The target was an HMA domain-containing protein from a Sphingobacteriales bacterium.

Target sequence: MLEIFKTDVTNKEQASSIICLLNQHIPHCKVNFDLHDCDKILRVTGDSIPVNTIIKLISANGITCIQLN

Starting antibody Fv, numbered sequentially along each chain: VH: EVQLVESGGGVVQPGRSLRLSCAASGFTIPPLNMHWVRQAPGKGLEWVAVIFVLTGLIYYADSVKGRFTISRDNSKSTLYLQMNNLRAEDTAVYYCARFDFYYDGGYLLFIDALAYWGQGTLVTVSS VL: QSVLTQPPSVSAAPGQKVTISCSGSSSIIEDEDVSWYQQLPGTAPKLLIYDDNKRPSGIPDRFSGSKSGTSATLGITGLQTGDEADYYCGTYDIILHVVVFGGGTKLTVL

In silico complex, binder last:
Amino acid sequence: MLEIFKTDVTNKEQASSIICLLNQHIPHCKVNFDLHDCDKILRVTGDSIPVNTIIKLISANGITCIQLN
Amino acid sequence: EVQLVESGGGVVQPGRSLRLSCAASGFTIPPLNMHWVRQAPGKGLEWVAVIFVLTGLIYYADSVKGRFTISRDNSKSTLYLQMNNLRAEDTAVYYCARFDFYYDGGYLLFIDALAYWGQGTLVTVSS
Amino acid sequence: QSVLTQPPSVSAAPGQKVTISCSGSSSIIEDEDVSWYQQLPGTAPKLLIYDDNKRPSGIPDRFSGSKSGTSATLGITGLQTGDEADYYCGTYDIILHVVVFGGGTKLTVL
């Protein structure tokens, strides 16, 4: 399964911090950012993707996170 | 035992500055975010500022933007609020607060509400 | 002026039930998780309810939360004189990254 999210990350340091956090809290998923995209896309792949958990974790770091699809 | 302890409050004249501190102890899970909330005498709660630990992002209430600065000690569990150009309407008890975490279905989740509060420190701005 | 509206006061006798409402827009109530805080006289606020209806450890089950549409409700059954306090609803705005509080409700136990 694949879920994509629009974010407002501004740099690689923020993106790395979010990836580290997600790897710690949802280790069954693979995550990456496409920072070249104007929407600073977060991609999450896995068999069971906890969408609400992802949004809450990212928002708790001051980053806006909106599910796309 | 988990604790947040504010200090640095006092009586100051308008236009002067104060720096508040909040010392955290006993927490096993580091904060994702730290907040200042104030309460004027006889009034309700007013959110003031947040710092996000991992991203370094900072947001302020419009009423304090440009006058107050939130910051954190990189090597210690101390939160600061530098308050410049103080006004009478800044008179309040100032609390530090943070979100918390819980387990649900084997996942570590967080409570997106202020689960931990300090006791508060009184700031009085009067001539 | 708060975007979350609470009645300024409510009262009930010991042992009775009381509810405290919190209303706002769809974006602040319906789409966000609602929390409730108790502030006893002379003390710091304490988290009472999170995620609309969940209690932190140590909060007795006579405190309950619910949400319907653009209105959230704190319910307190078996009122005690020690429940006399100010009660605030709150939300975390995930777009603006601010915490928003209601104006507060003073509960008097007569």

All structures were modeled, and every verdict on binding was a prediction drawn from them rather than a measurement.

The first mutant combined heavy L54V and L57I, and it ranked worse than the starting design. In CDR-H2, heavy Leu54 had lain against target Leu21 and Asn61, its backbone hydrogen-bonding to Ser17, while heavy Leu57 covered target Gly62 and Ile63. The mutant could not be placed reliably. Branching nearer the backbone may have spoiled the loop's fit, but neither swap could be blamed individually.

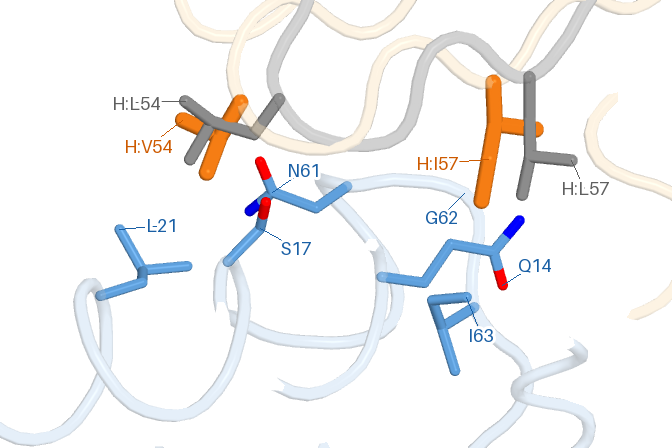
Heavy L54V and L57I near target Ser17, Leu21 and Asn61 to Ile63, with old side chains gray, new ones orange and target residues blue. These views use one predicted model apiece and draw its polar contacts as dashes; some don't hold up in repeat predictions, and the text doesn't count them.

Heavy F110V, in CDR-H3, was predicted to be advantageous and became the current lead. Valine touched target Lys56, Leu57 and Ala60, just as phenylalanine had. Elsewhere, heavy Leu54, Phe101 and Tyr107 gained packing against target Ser17, Ala60 and Ile26, respectively. The smaller hydrophobic group probably let the surrounding loops settle against the target.

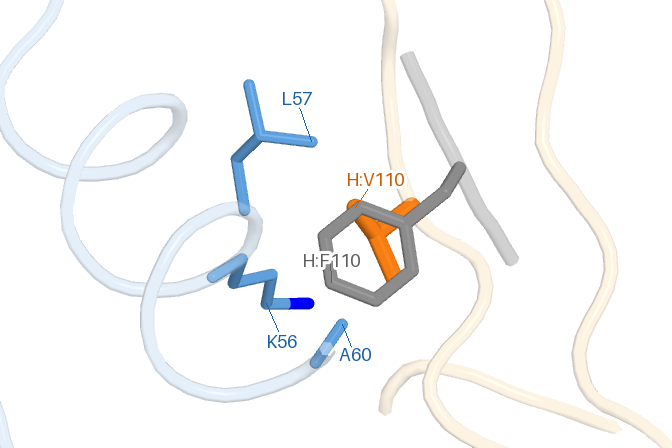
Heavy F110V with target Lys56, Leu57 and Ala60.

Pairing heavy Y107F with L108G left predicted binding about the same, so the current lead stood. Without its hydroxyl, heavy residue 107 lost a hydrogen bond to target His28 but still met Ile26 and Pro50. Glycine replaced leucine's packing against target His25 with a hydrogen bond between backbones. Gains and losses may have canceled.

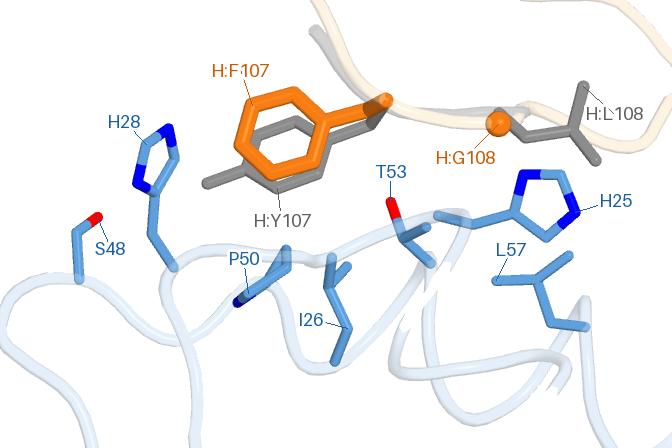
Heavy Y107F and L108G with target His25, Ile26, His28 and Pro50.

With light H97N, predicted binding was far weaker. This CDR-L3 histidine had rested on target Gly62 and Ile63, hydrogen-bonding to Thr64 and the Gly62 backbone. No dependable complex emerged for the mutant. Asparagine also forms hydrogen bonds, but perhaps lacked the ring's reach and packing surface.

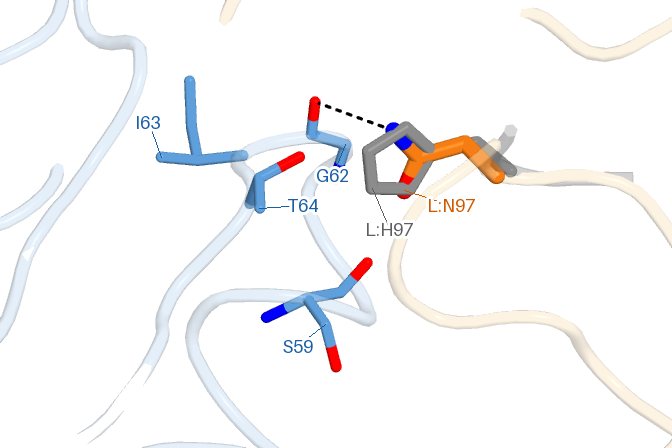
Light H97N with target Gly62, Ile63 and Thr64.

Heavy V110W ranked far worse. Valine had fitted against target Lys56, Leu57 and Ala60, whereas tryptophan left the binding geometry uncertain. Together with valine's advantage over phenylalanine, this suggested limited room beside the target helix.

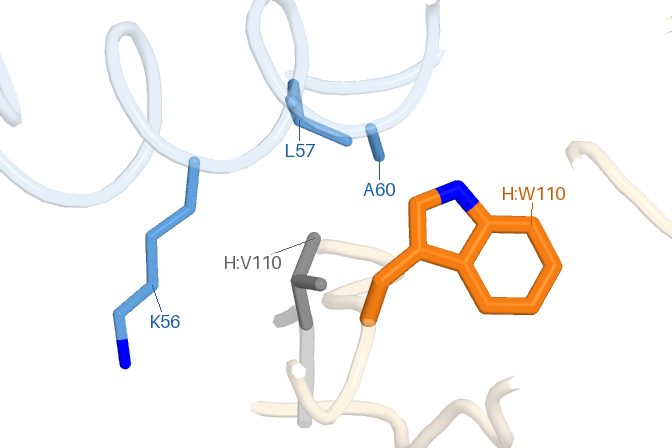
Heavy V110W with target Lys56, Leu57 and Ala60.

The double swap of light I94L and H97R was predicted to be damaging. Isoleucine had packed against target Ser59, which leucine only grazed. Arginine formed a salt bridge with target Asp8 but gave up histidine's hydrogen bonds to Gly62 and Thr64, and heavy Tyr59 also lost its bond to the target Gly62 backbone. The new charge pair apparently did not repay these losses, although the swaps' separate effects were unknown.

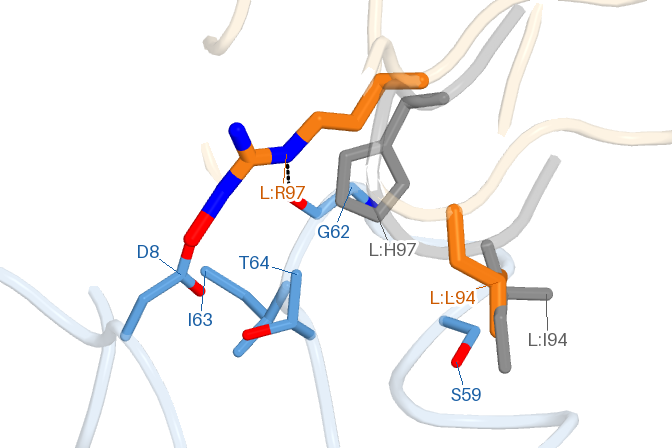
Light I94L and H97R with target Asp8, Ser59, Gly62 and Thr64.

Predicted binding became much weaker with heavy D112W. The CDR-H3 aspartate had made a salt bridge with target Lys56, and the mutant had no trustworthy placement. Lost charge, added bulk or both could have been responsible.

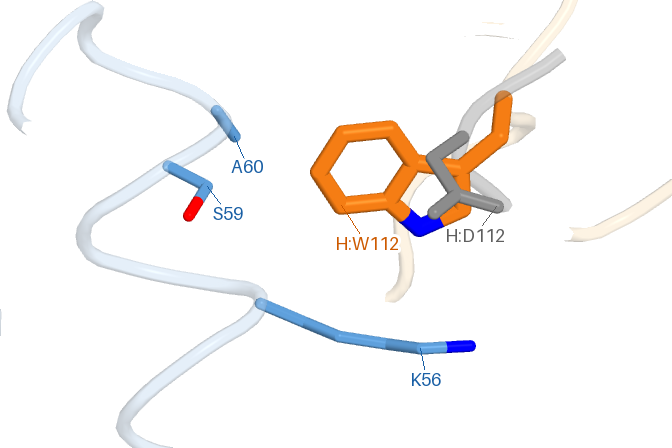
Heavy D112W with target Lys56, Ser59 and Ala60.

The heavy L108V mutant ranked worse. Valine kept leucine's contact with target His25 and added Leu57, but heavy Thr55, Phe101 and Tyr107 lost their packing against target Ile63, Ala60 and Ile26, respectively. A local gain seemed to come at the expense of the wider fit.

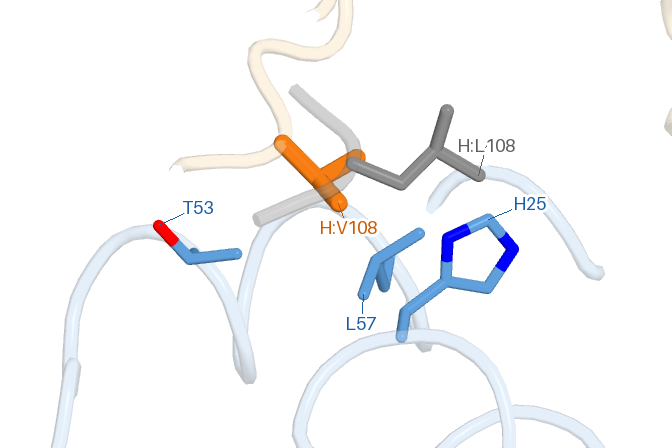
Heavy L108V with target His25, Thr53 and Leu57.

Heavy F52H was predicted to be severely damaging. The CDR-H2 phenylalanine had spanned target Ala60, Asn61 and Gly62, where a helix gave way to a loop. Histidine yielded no convincing complex, its smaller, more polar ring perhaps covering that surface poorly.

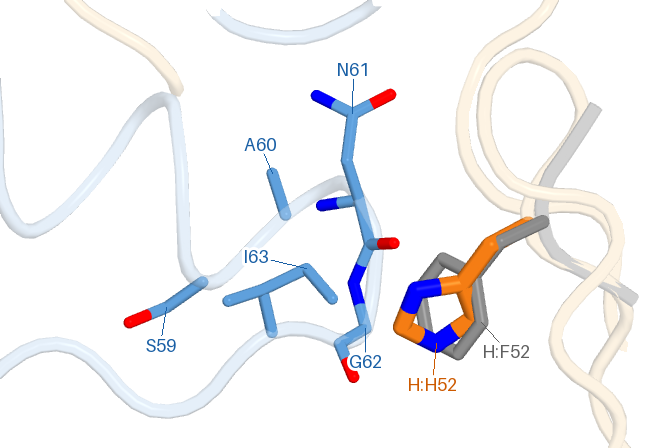
Heavy F52H laid onto the earlier design's pose, with target Ser59 to Ile63.

Light P56L, in CDR-L2, was predicted to be tolerated, ranking about level, and was not kept. Neither proline nor leucine made sustained contact with the target, which plausibly explained the indifference.

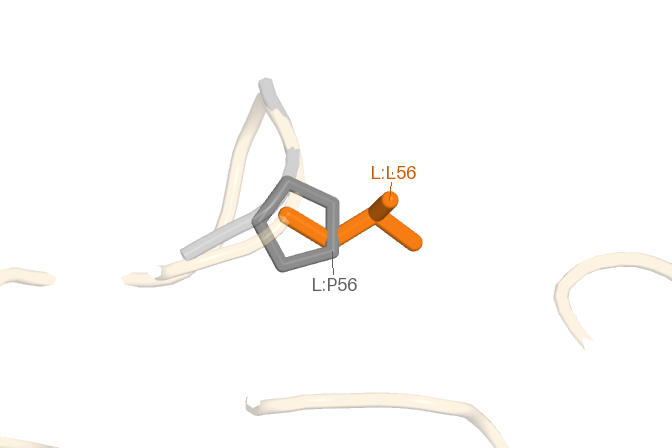
Light P56L, with no target residue near enough to draw.

Together, heavy L32I and L57K ranked far worse. Heavy Leu32, in CDR-H1, had only brushed target Ala60 and Asn61, while heavy Leu57 lay on target Gly62 and Ile63. The mutant's contacts could not be established. A charge on that nonpolar patch may have been costly, but the lysine was never tested alone.

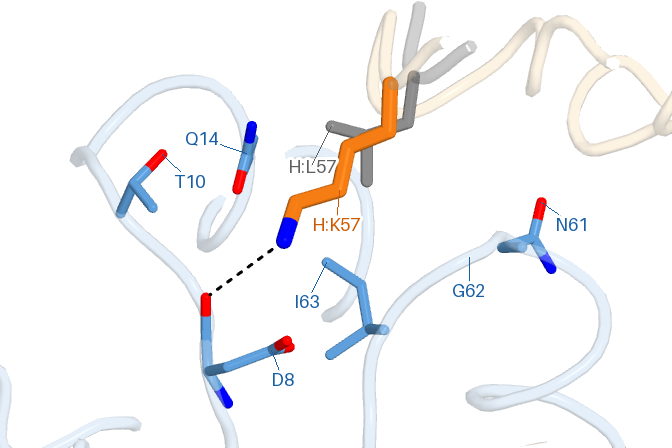
Heavy L57K with target Asp8, Gln14, Gly62 and Ile63.

Heavy F52S made predicted binding far weaker. It removed the ring that covered target Ala60 to Gly62, and no reliable arrangement was found. Serine was presumably too small and polar to substitute.

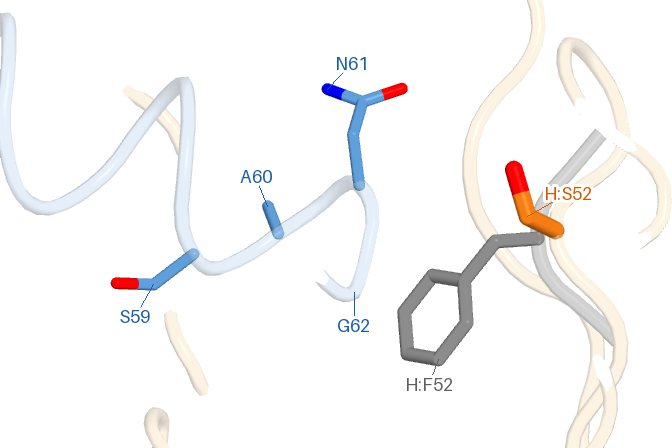
Heavy F52S laid onto the earlier design's pose, with target Ser59 to Gly62.

Light H97Y was predicted to be highly damaging. Histidine's bonds to target Gly62 and Thr64 gave way to an unresolved interface. Since neither asparagine nor tyrosine could stand in, the site seemed to need a compact ring with suitably placed nitrogens, beyond polarity or aromaticity alone.

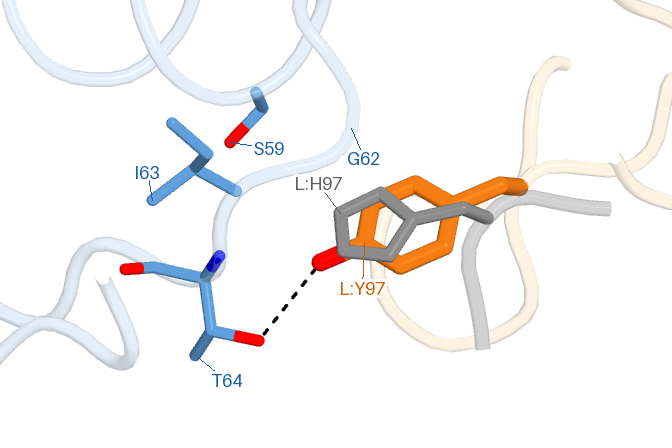
Light H97Y with target Gly62, Ile63 and Thr64.

The heavy F52K swap ranked far worse. A flexible, charged chain replaced the ring over target Ala60 to Gly62, and the complex could not be modeled with confidence. All three replacements thus pointed to a need for a broad, nonpolar face here.

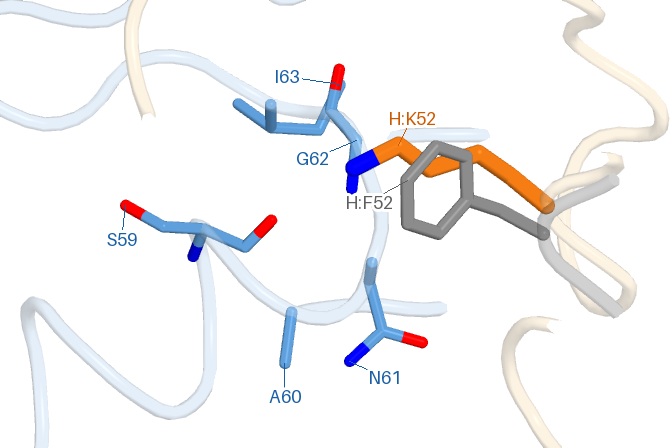
Heavy F52K laid onto the earlier design's pose, with target Ser59 to Ile63.

For heavy F99M, predicted binding was weaker. Phenylalanine had only skimmed target Ala60, and methionine made no lasting contact. However, heavy Asp112 lost its salt bridge to target Lys56, and heavy Phe101 and Tyr107 lost packing contacts. The ring may have supported the shape of CDR-H3.

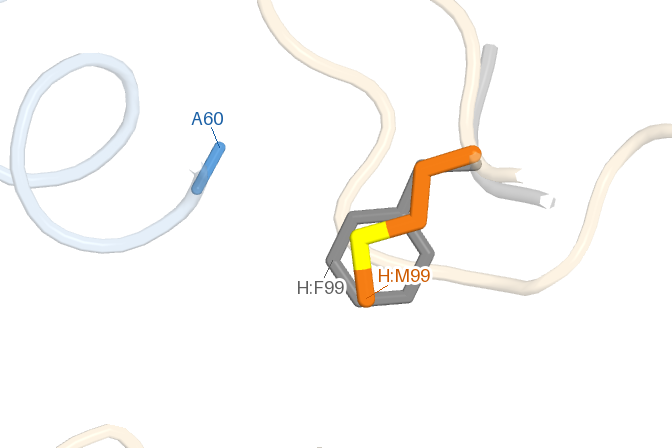
Heavy F99M with target Ala60.

Heavy F101M ranked better and joined F110V in the current lead. Phenylalanine had leaned on target Ala60, whereas methionine had no consistent target partner, so its own contacts did not explain the gain. Heavy Leu32 now packed against target Ala60, and heavy Asp112 against target Lys56, suggesting that the more flexible side chain gave its neighbors room.

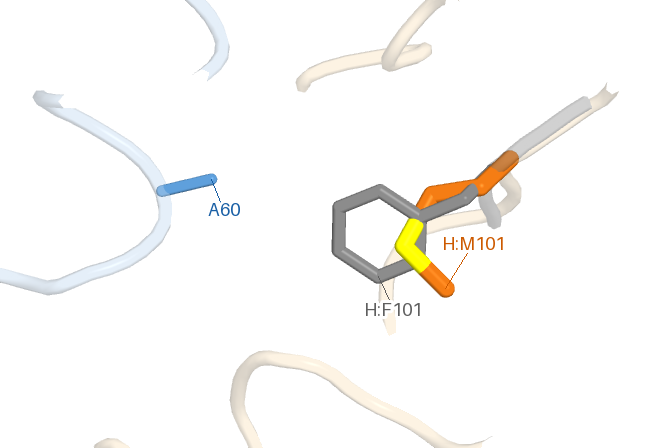
Heavy F101M with target Ala60.

Heavy Y107K with D112L was predicted to be advantageous, and both swaps entered the current lead. Tyrosine had contacted target Ile26, Pro27 and Pro50, while lysine found no regular partner. Leucine surrendered aspartate's salt bridge but packed against target Lys56 and Ala60. Heavy Met101 reached target His25 and heavy Leu108 took over target Thr53 from heavy Leu109, while heavy Val110 left target Ala60. Neither swap could be credited alone. Still, the salt bridge was dispensable in this setting, which made bulk the likelier problem with D112W.

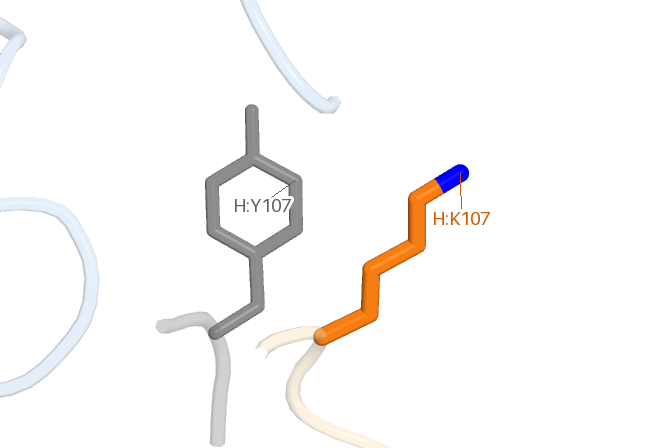
Heavy Y107K, with the old binder laid onto the new pose and no target residue near enough to draw.

The best design overall carried heavy F101M, Y107K, V110 in place of Phe110, and D112L. It ranked far better than the start, and its interface was modeled with confidence.

Final sequence: VH: EVQLVESGGGVVQPGRSLRLSCAASGFTIPPLNMHWVRQAPGKGLEWVAVIFVLTGLIYYADSVKGRFTISRDNSKSTLYLQMNNLRAEDTAVYYCARFDMYYDGGKLLVILALAYWGQGTLVTVSS VL: QSVLTQPPSVSAAPGQKVTISCSGSSSIIEDEDVSWYQQLPGTAPKLLIYDDNKRPSGIPDRFSGSKSGTSATLGITGLQTGDEADYYCGTYDIILHVVVFGGGTKLTVL

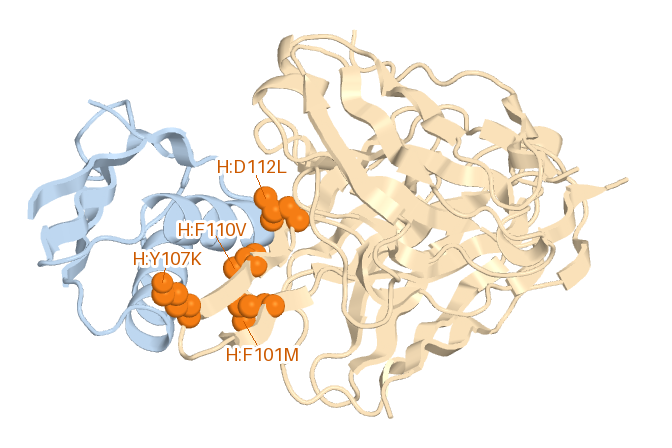
The whole final complex, with the target pale blue, the binder pale orange and side chains differing from the start as orange spheres.

The predictions favored a binder that gripped the target from Lys56 to Thr64, across the end of a helix and the following loop. The clearest requirements were a nonpolar aromatic ring at heavy Phe52 and the hydrogen-bonding ring of light His97. Around them, heavy Asn33, Thr55 and Tyr59 and light Tyr92 bonded to the target backbone, and light Asp33 and Asp51 paired with target Lys56, although none of these was varied. The leucines at heavy 54 and 57 seemed best retained, on the evidence of double swaps only.

In heavy CDR-H3, the predictions preferred hydrophobic side chains of modest size: valine at 110, methionine at 101, leucine over valine at 108 and, alongside Lys107, leucine at 112. Heavy Phe99 was worth keeping despite its slight contact. They disfavored tryptophan at heavy 110 or 112, polar or charged residues at heavy 52, and every mutant that replaced light His97.